Antibody substitutions at a site on phage protein Gp138

The target was a phage protein Gp138 N-terminal domain-containing protein from Chitiniphilus eburneus: MIGYDNRLIDAMLSGVLAALDGASNPAKVAIYPAPRPADGVPNAAPLVTVPLARPAGTVATGKLTLAPSADGLVLVEGDPAWCRICDGNDRLLLVADVAPQSAPGNAEIILNAERLYAGGAVRIVSGEIAPHG

The starting binder was an antibody Fv: VH: DVQLQESGPSLVKPSQTLSLTCSVTGDSVTSDAWSWIRKFPGNRLEYMGYVAYDGTTYYNPSLKSRISITRDTSKNQYYLDLNSVTTEDTATYYCANALLYYWGQGTLVTVSA VL: DIVLTQSPATLSVTPGNSVSLSCRASQSIDDILHWYQQKSHESPRLLIKYASELESGIPSRFSGSGSGTDFTLSINSVETEDFGMYFCQQAHKHPKTFGGGTKLEIK

Modelled complex:
């Protein structure tokens, strides 16, 4: 039986969503190249930071689907590999994997490009967070 | 709704500095990255550069030594300075966000003795 | 710099007919290609983002396709308000560059 587990998962993800929306500024996704540090603390500036809408996403059927509010302006050239998903005060809530749409694997955040170039535009094609996987 | 409005002189003499202002309304100048683009006679468009939301700048290498883009957060404006102009700098100048989704109306600047 | 080559330079069409405009990039730009319309005495107007994503408020007779190096803007059943210049623009890497434009004019 699976339905009860989804209701619990949705309740937990609704808490994540509320935390993302808890600051006065929008939440954001900061995208970084490999390697992902074990402690989630980046060694350099992100390649790009993509703002989320308010609400930052929607929760249904055991997953949180993120809602970007704008495209990203890439500031640093590189190959995206992971991200920090932060509230509007830059407080870390989640660390997730990033991959291009051409090779998505199991990444939570999917971009429309493989390599990001400074000055270029990038779009989050999809962003889905689930507690198991 | 975001609106962009260019202002500045329509005529500049060779060797002088072309200075333009873009006034931003409907959004904060710190919430996006802001750019200048120009359109030459003959419909050729050139991306000149931007100032990003963290204050860093990018300038097209063709203009690197002559161009400066700055912003003033208290006035909600950003600026173009293009030094040492020649008649080849005659163009319509547009302000826009750095991704080019929102454009100003454009202002024609003629460089002539 | 990434060169965008638009063809044809001028396209004459009778209202009601359909047209396609071409943009070719000198190297792959993934799908990061935008299309703009510019009418006389106006600023450029964004029509399509990322090769195929129709911008809000743009009529559905406009559509775009392509990836890599070859891109197409299509206008199904051209209307009189569609005449003007059309530019493609890559937003893949510095410097952002534009095509030379296609003038759409009444036949």

The site combined strand residues, including L73 and G119 to A121, with loop residues such as D71, N112 to R115, Y117 and R123. Binder residues carry H: for the heavy chain or L: for the light chain, numbered sequentially along each, while target residues have no prefix. All structures were computed, and every statement about binding is a prediction drawn from a modeled interface, with nothing measured. Each candidate was built on and compared with the baseline, the best design up to that point.

The first candidate was L:D30F, in CDR-L1, where the aspartate only grazed A113 and E114. Predicted affinity was far lower. No reliable pose emerged, so there were no contacts to explain the loss, though a bulky aromatic ring may suit this polar loop edge poorly.

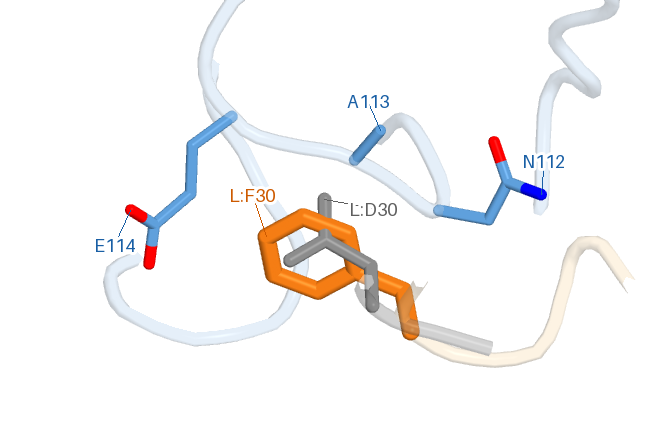
L:D30F is shown near N112, A113 and E114, with the old side chain gray, the new one orange and target residues blue. Only one of the repeated predictions is pictured each time, with dashes for its possible hydrogen bonds; some don't hold up in repeat predictions, and the text doesn't count them.

Next came H:Y101H + L:D30F + L:Y50F. Both tyrosines had hydrogen-bonded to D71, and L:Y50 also lay against N112, A121 and R123, while L:D30 brushed A113 and E114. The combination was predicted to destabilize the complex. Again the pose was uncertain. Removing both hydroxyls from D71 could have been costly, but L:D30F had already fared badly alone, so the tyrosine substitutions could not be judged.

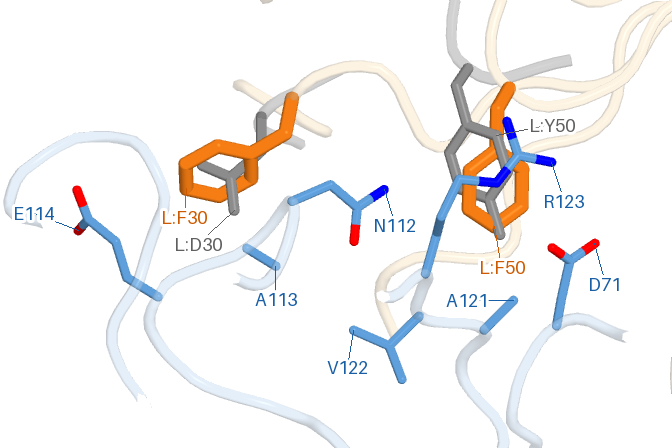
L:Y50F and L:D30F appear with D71, N112, A113, E114, A121 and R123.

H:Y58L replaced a CDR-H2 tyrosine that had no consistent contact with the target. This candidate was expected to be a much stronger binder, and it became the baseline. The leucine lightly touched A118 and G119, while L:H94 lost its hydrogen bonds and packing with A118. A smaller aliphatic side chain may have fitted better beside this compact turn, but the contacts did not explain so large a gain.

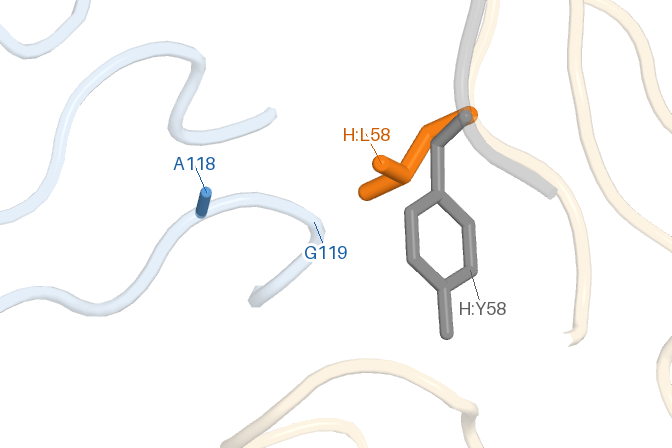
H:Y58L is shown beside A118 and G119.

In CDR-H3, H:A98Y put a large ring in place of a methyl group that rested against L73. Predicted affinity fell. The tyrosine contacted L73, G119 and G120 and hydrogen-bonded to the backbone from G119 to A121, and L:I32 reached A121. However, H:L99 lost L73 and A121, and H:Y101 stopped packing against D71. The ring probably crowded its neighbors out, a reminder that new hydrogen bonds can cost more than they return.

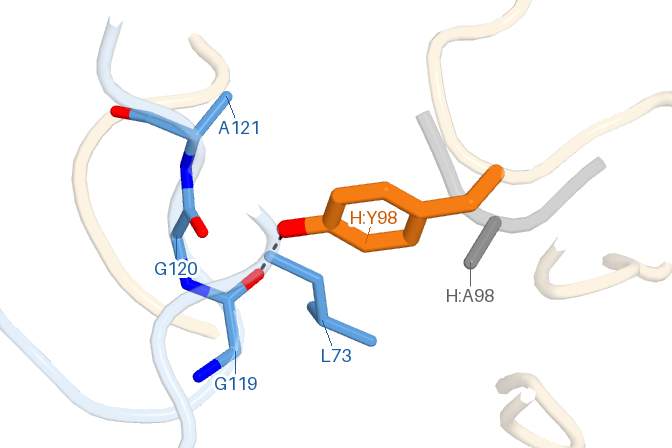
H:A98Y appears with L73, G119, G120 and A121.

L:D30E lengthened the aspartate that skimmed A113 and E114 by one methylene. It was predicted to stabilize the complex and joined H:Y58L in the baseline. The glutamate settled against A113 and hydrogen-bonded to the E114 backbone, and L:D31 gained packing with N112. Extra reach with a polar tip likely mattered, since phenylalanine had offered size without any side-chain hydrogen bonding.

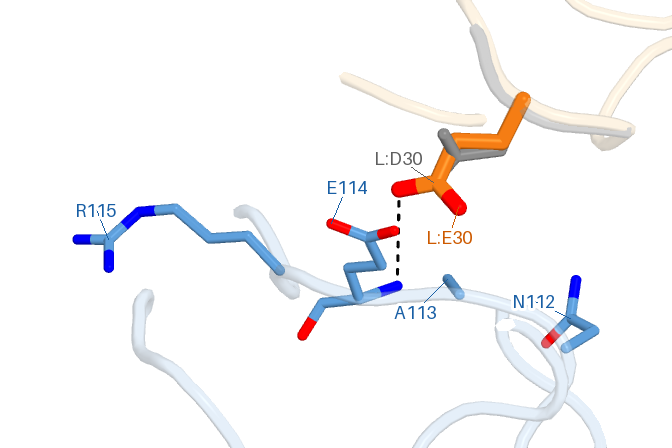
L:D30E is shown along the loop from N112 to R115.

The next candidate combined H:L99R + H:Y101H + L:D31H. H:L99 had nestled against D71, L73 and A121, H:Y101 had hydrogen-bonded to D71, and L:D31 to N112. A far weaker binder was expected. The arginine touched A70 and D71 but left the hydrophobic pair, and neither histidine held a contact. L:K49 lost its salt bridge to D71 and sat near the like-charged R123, and L:E30 left A113. L:H94 regained its backbone bond with A118, apparently too little to offset losses that no single substitution could be blamed for.

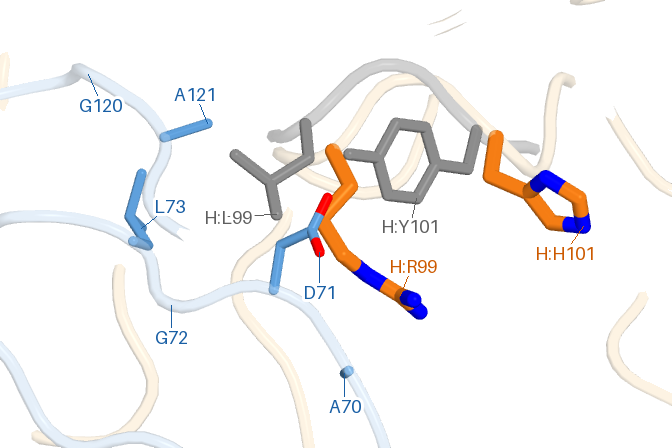
H:L99R and H:Y101H appear with A70, D71, L73 and A121.

L:H92L altered a CDR-L3 histidine that leaned on Y117. Predicted affinity was essentially unchanged, and the baseline stood. Leucine kept that contact, suggesting that Y117 needed a surface to rest on more than an imidazole. Elsewhere, L:H94 recovered its backbone bond to A118, while L:E30 lost its bond to E114 and L:D31 its packing with N112.

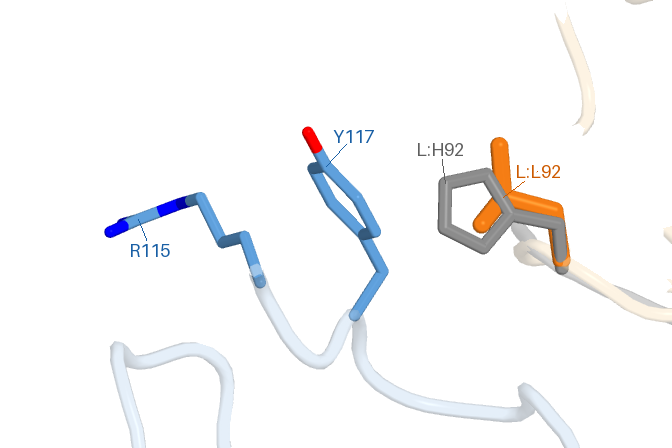
L:H92L is shown with R115 and Y117.

H:A33S added a hydroxyl to a CDR-H1 alanine at the fringe of L73. The predicted stability of the complex stayed about level, so the alanine remained. Serine made the same faint contact, and H:Y53 lay against L75. The hydroxyl found no target partner, which may be why it added nothing.

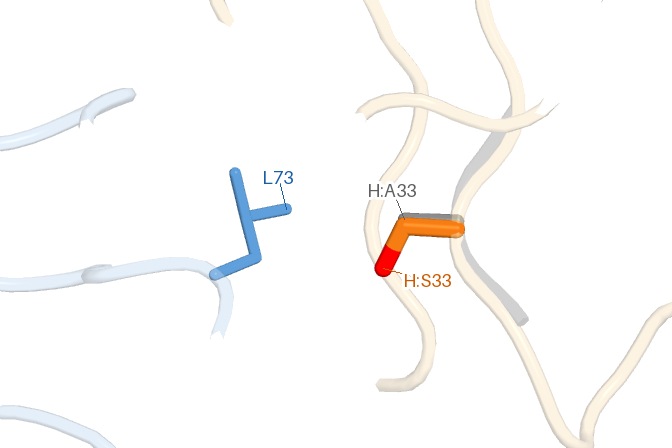
H:A33S appears beside L73.

Then came H:Y50I + H:Y101F + L:D31H. H:Y50 had covered L73 and G119, while H:Y101 and L:D31 had hydrogen-bonded to D71 and N112, respectively. Together they were predicted to destabilize the complex severely. Isoleucine retained only L73, phenylalanine touched D71 without bonding to it, and histidine lost N112. The L:K49 salt bridge disappeared too, and like charges approached each other, L:K49 near R123 and L:E30 near E114. Weakened polar support for D71 was a plausible contributor, though the substitutions were not separated.

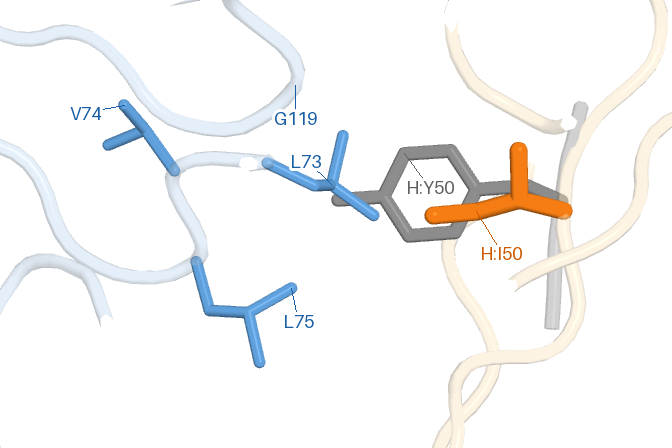
H:Y50I is shown with L73, V74, L75 and G119.

L:K49L removed the framework lysine that formed a salt bridge with D71. The candidate was expected to bind about as well as the baseline and was not kept. Leucine just brushed R123, and L:D31 lost packing with N112. The salt bridge thus looked dispensable by itself, perhaps because both tyrosines remained available to D71, and a lysine close to R123 brought repulsion as well as attraction.

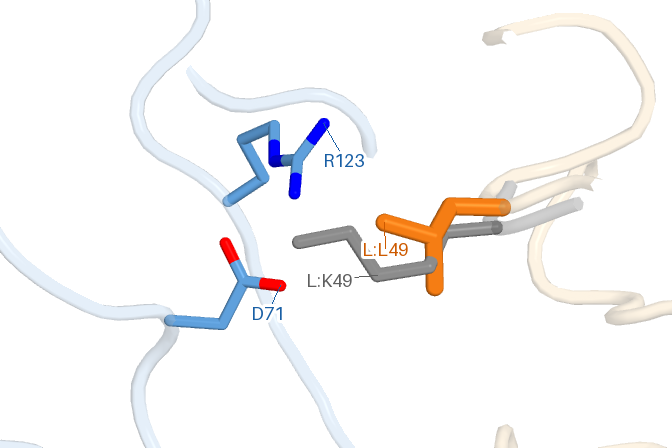
L:K49L appears with D71 and R123.

H:L99R + H:Y101W + L:Y50E changed the residues clustered around D71. The leucine had also touched L73 and A121, both tyrosines had hydrogen-bonded to D71, and L:Y50 had extended to N112, A121 and R123. Predicted affinity dropped sharply. New salt bridges did form, H:R99 with D71 and L:E50 with R123, but those of L:K49 and L:E53 vanished. The glutamate also sat near the negative D71, tryptophan touched only A70, and H:A98 lost L73. The new charges seemed merely to displace existing pairs while sacrificing hydrophobic contact.

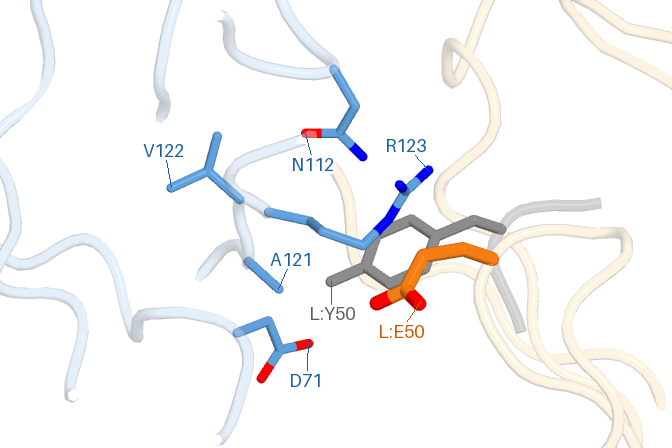
L:Y50E is shown among D71, N112, A121, V122 and R123.

L:D31L + L:E55M + L:K96L exchanged three charged side chains for hydrophobic ones. L:D31 had hydrogen-bonded to N112 and L:K96 to the G119 backbone, while L:E55 had no regular target contact. This candidate was expected to be a stronger binder, and all three substitutions entered the baseline. L:L31 and L:M55 made no lasting target contact, and L:L96 only grazed G119. H:Y53 lay against L75, and L:E30 gained a bond to the R115 backbone, although it neared the charge of E114. Shedding charges may have lowered the cost of excluding water from the interface, but no substitution could be credited individually.

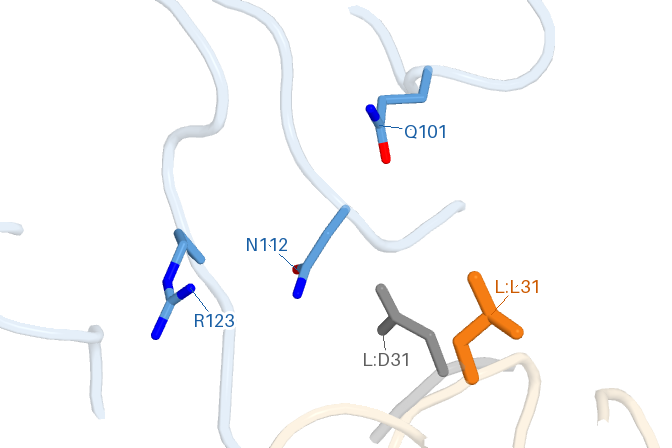
L:D31L appears with Q101, N112 and R123.

L:K49H revisited the lysine, now paired with D71 and close to R123. Its predicted affinity was lower than the baseline's. Histidine hydrogen-bonded to R123, but the salt bridge was gone and L:Y50 lost contact with A121. Because leucine had been tolerated on an earlier baseline, the missing bridge seemed an incomplete explanation, and the ring may have disturbed the neighboring tyrosine.

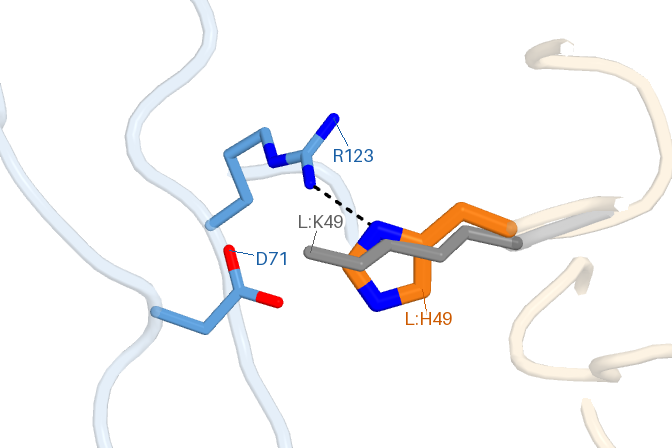
L:K49H is shown with D71 and R123.

L:L96I moved the branch point of the leucine that skimmed G119. No appreciable change in stability was predicted, and leucine stayed. Isoleucine touched G119 just as lightly, suggesting that exact aliphatic shape mattered little there.

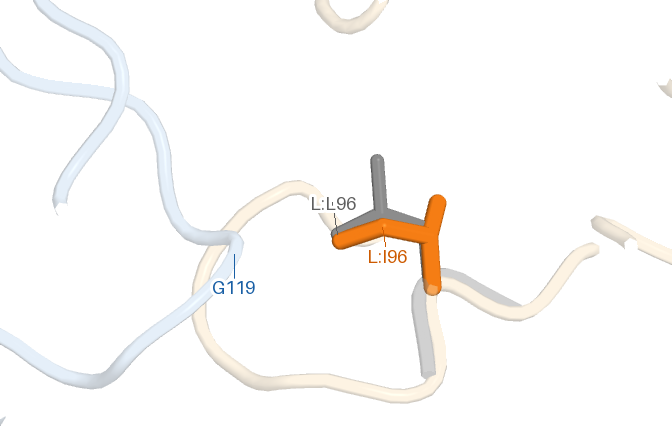
L:L96I appears beside G119.

H:Y53F took the hydroxyl from a CDR-H2 tyrosine resting on L75. Predicted affinity remained comparable, leaving the baseline in place. Phenylalanine contacted L73 instead, apparently trading one hydrophobic neighbor for another.

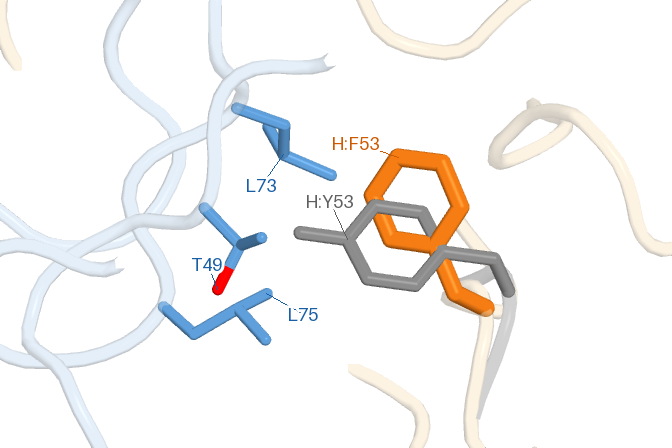
H:Y53F is shown with T49, L73 and L75.

The best design overall carried H:Y58L + L:D30E + L:D31L + L:E55M + L:K96L. Its modeled interface was confident, and its predicted affinity was far higher than that of the starting antibody.

Its sequence was: VH: DVQLQESGPSLVKPSQTLSLTCSVTGDSVTSDAWSWIRKFPGNRLEYMGYVAYDGTTLYNPSLKSRISITRDTSKNQYYLDLNSVTTEDTATYYCANALLYYWGQGTLVTVSA VL: DIVLTQSPATLSVTPGNSVSLSCRASQSIELILHWYQQKSHESPRLLIKYASELMSGIPSRFSGSGSGTDFTLSINSVETEDFGMYFCQQAHKHPLTFGGGTKLEIK

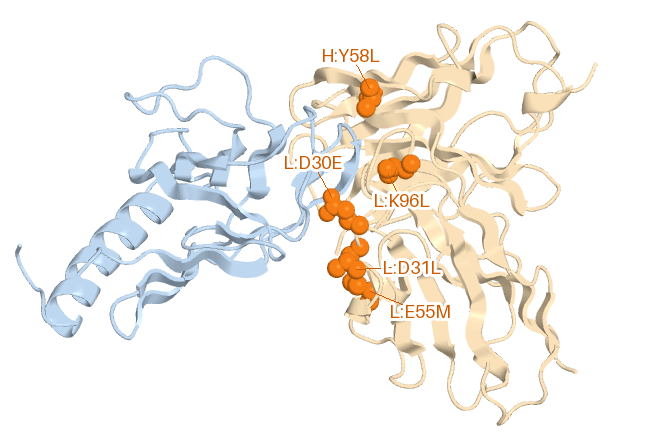
The final complex is shown with the target pale blue, the binder pale orange and the side chains that differ from the start as orange spheres.

Taken together, the predictions favored hydrophobic cover for L73, L75 and A121, supplied by an aromatic H:Y50, a ring at H:53, a small H:A98 and an aliphatic H:L99. They favored keeping H:Y101 and L:Y50 as hydrogen-bond donors to D71, although these tyrosines, like H:Y50 and H:L99, were changed only in combinations. L:E53 paired with R123, and L:49 accepted lysine or leucine.

Around A118 and G119, the predictions preferred leucine at H:58 and accepted leucine or isoleucine at L:96. Glutamate at L:30 reached the backbone of E114 and R115, L:H92 and L:K93 rested on Y117, and L:A91 and L:H94 made backbone bonds with A121 and A118. The predictions argued against bulky rings at L:30 and H:98, histidine at L:49, and combinations that stripped D71 of its tyrosine partners or traded hydrophobic contact for new charge pairs.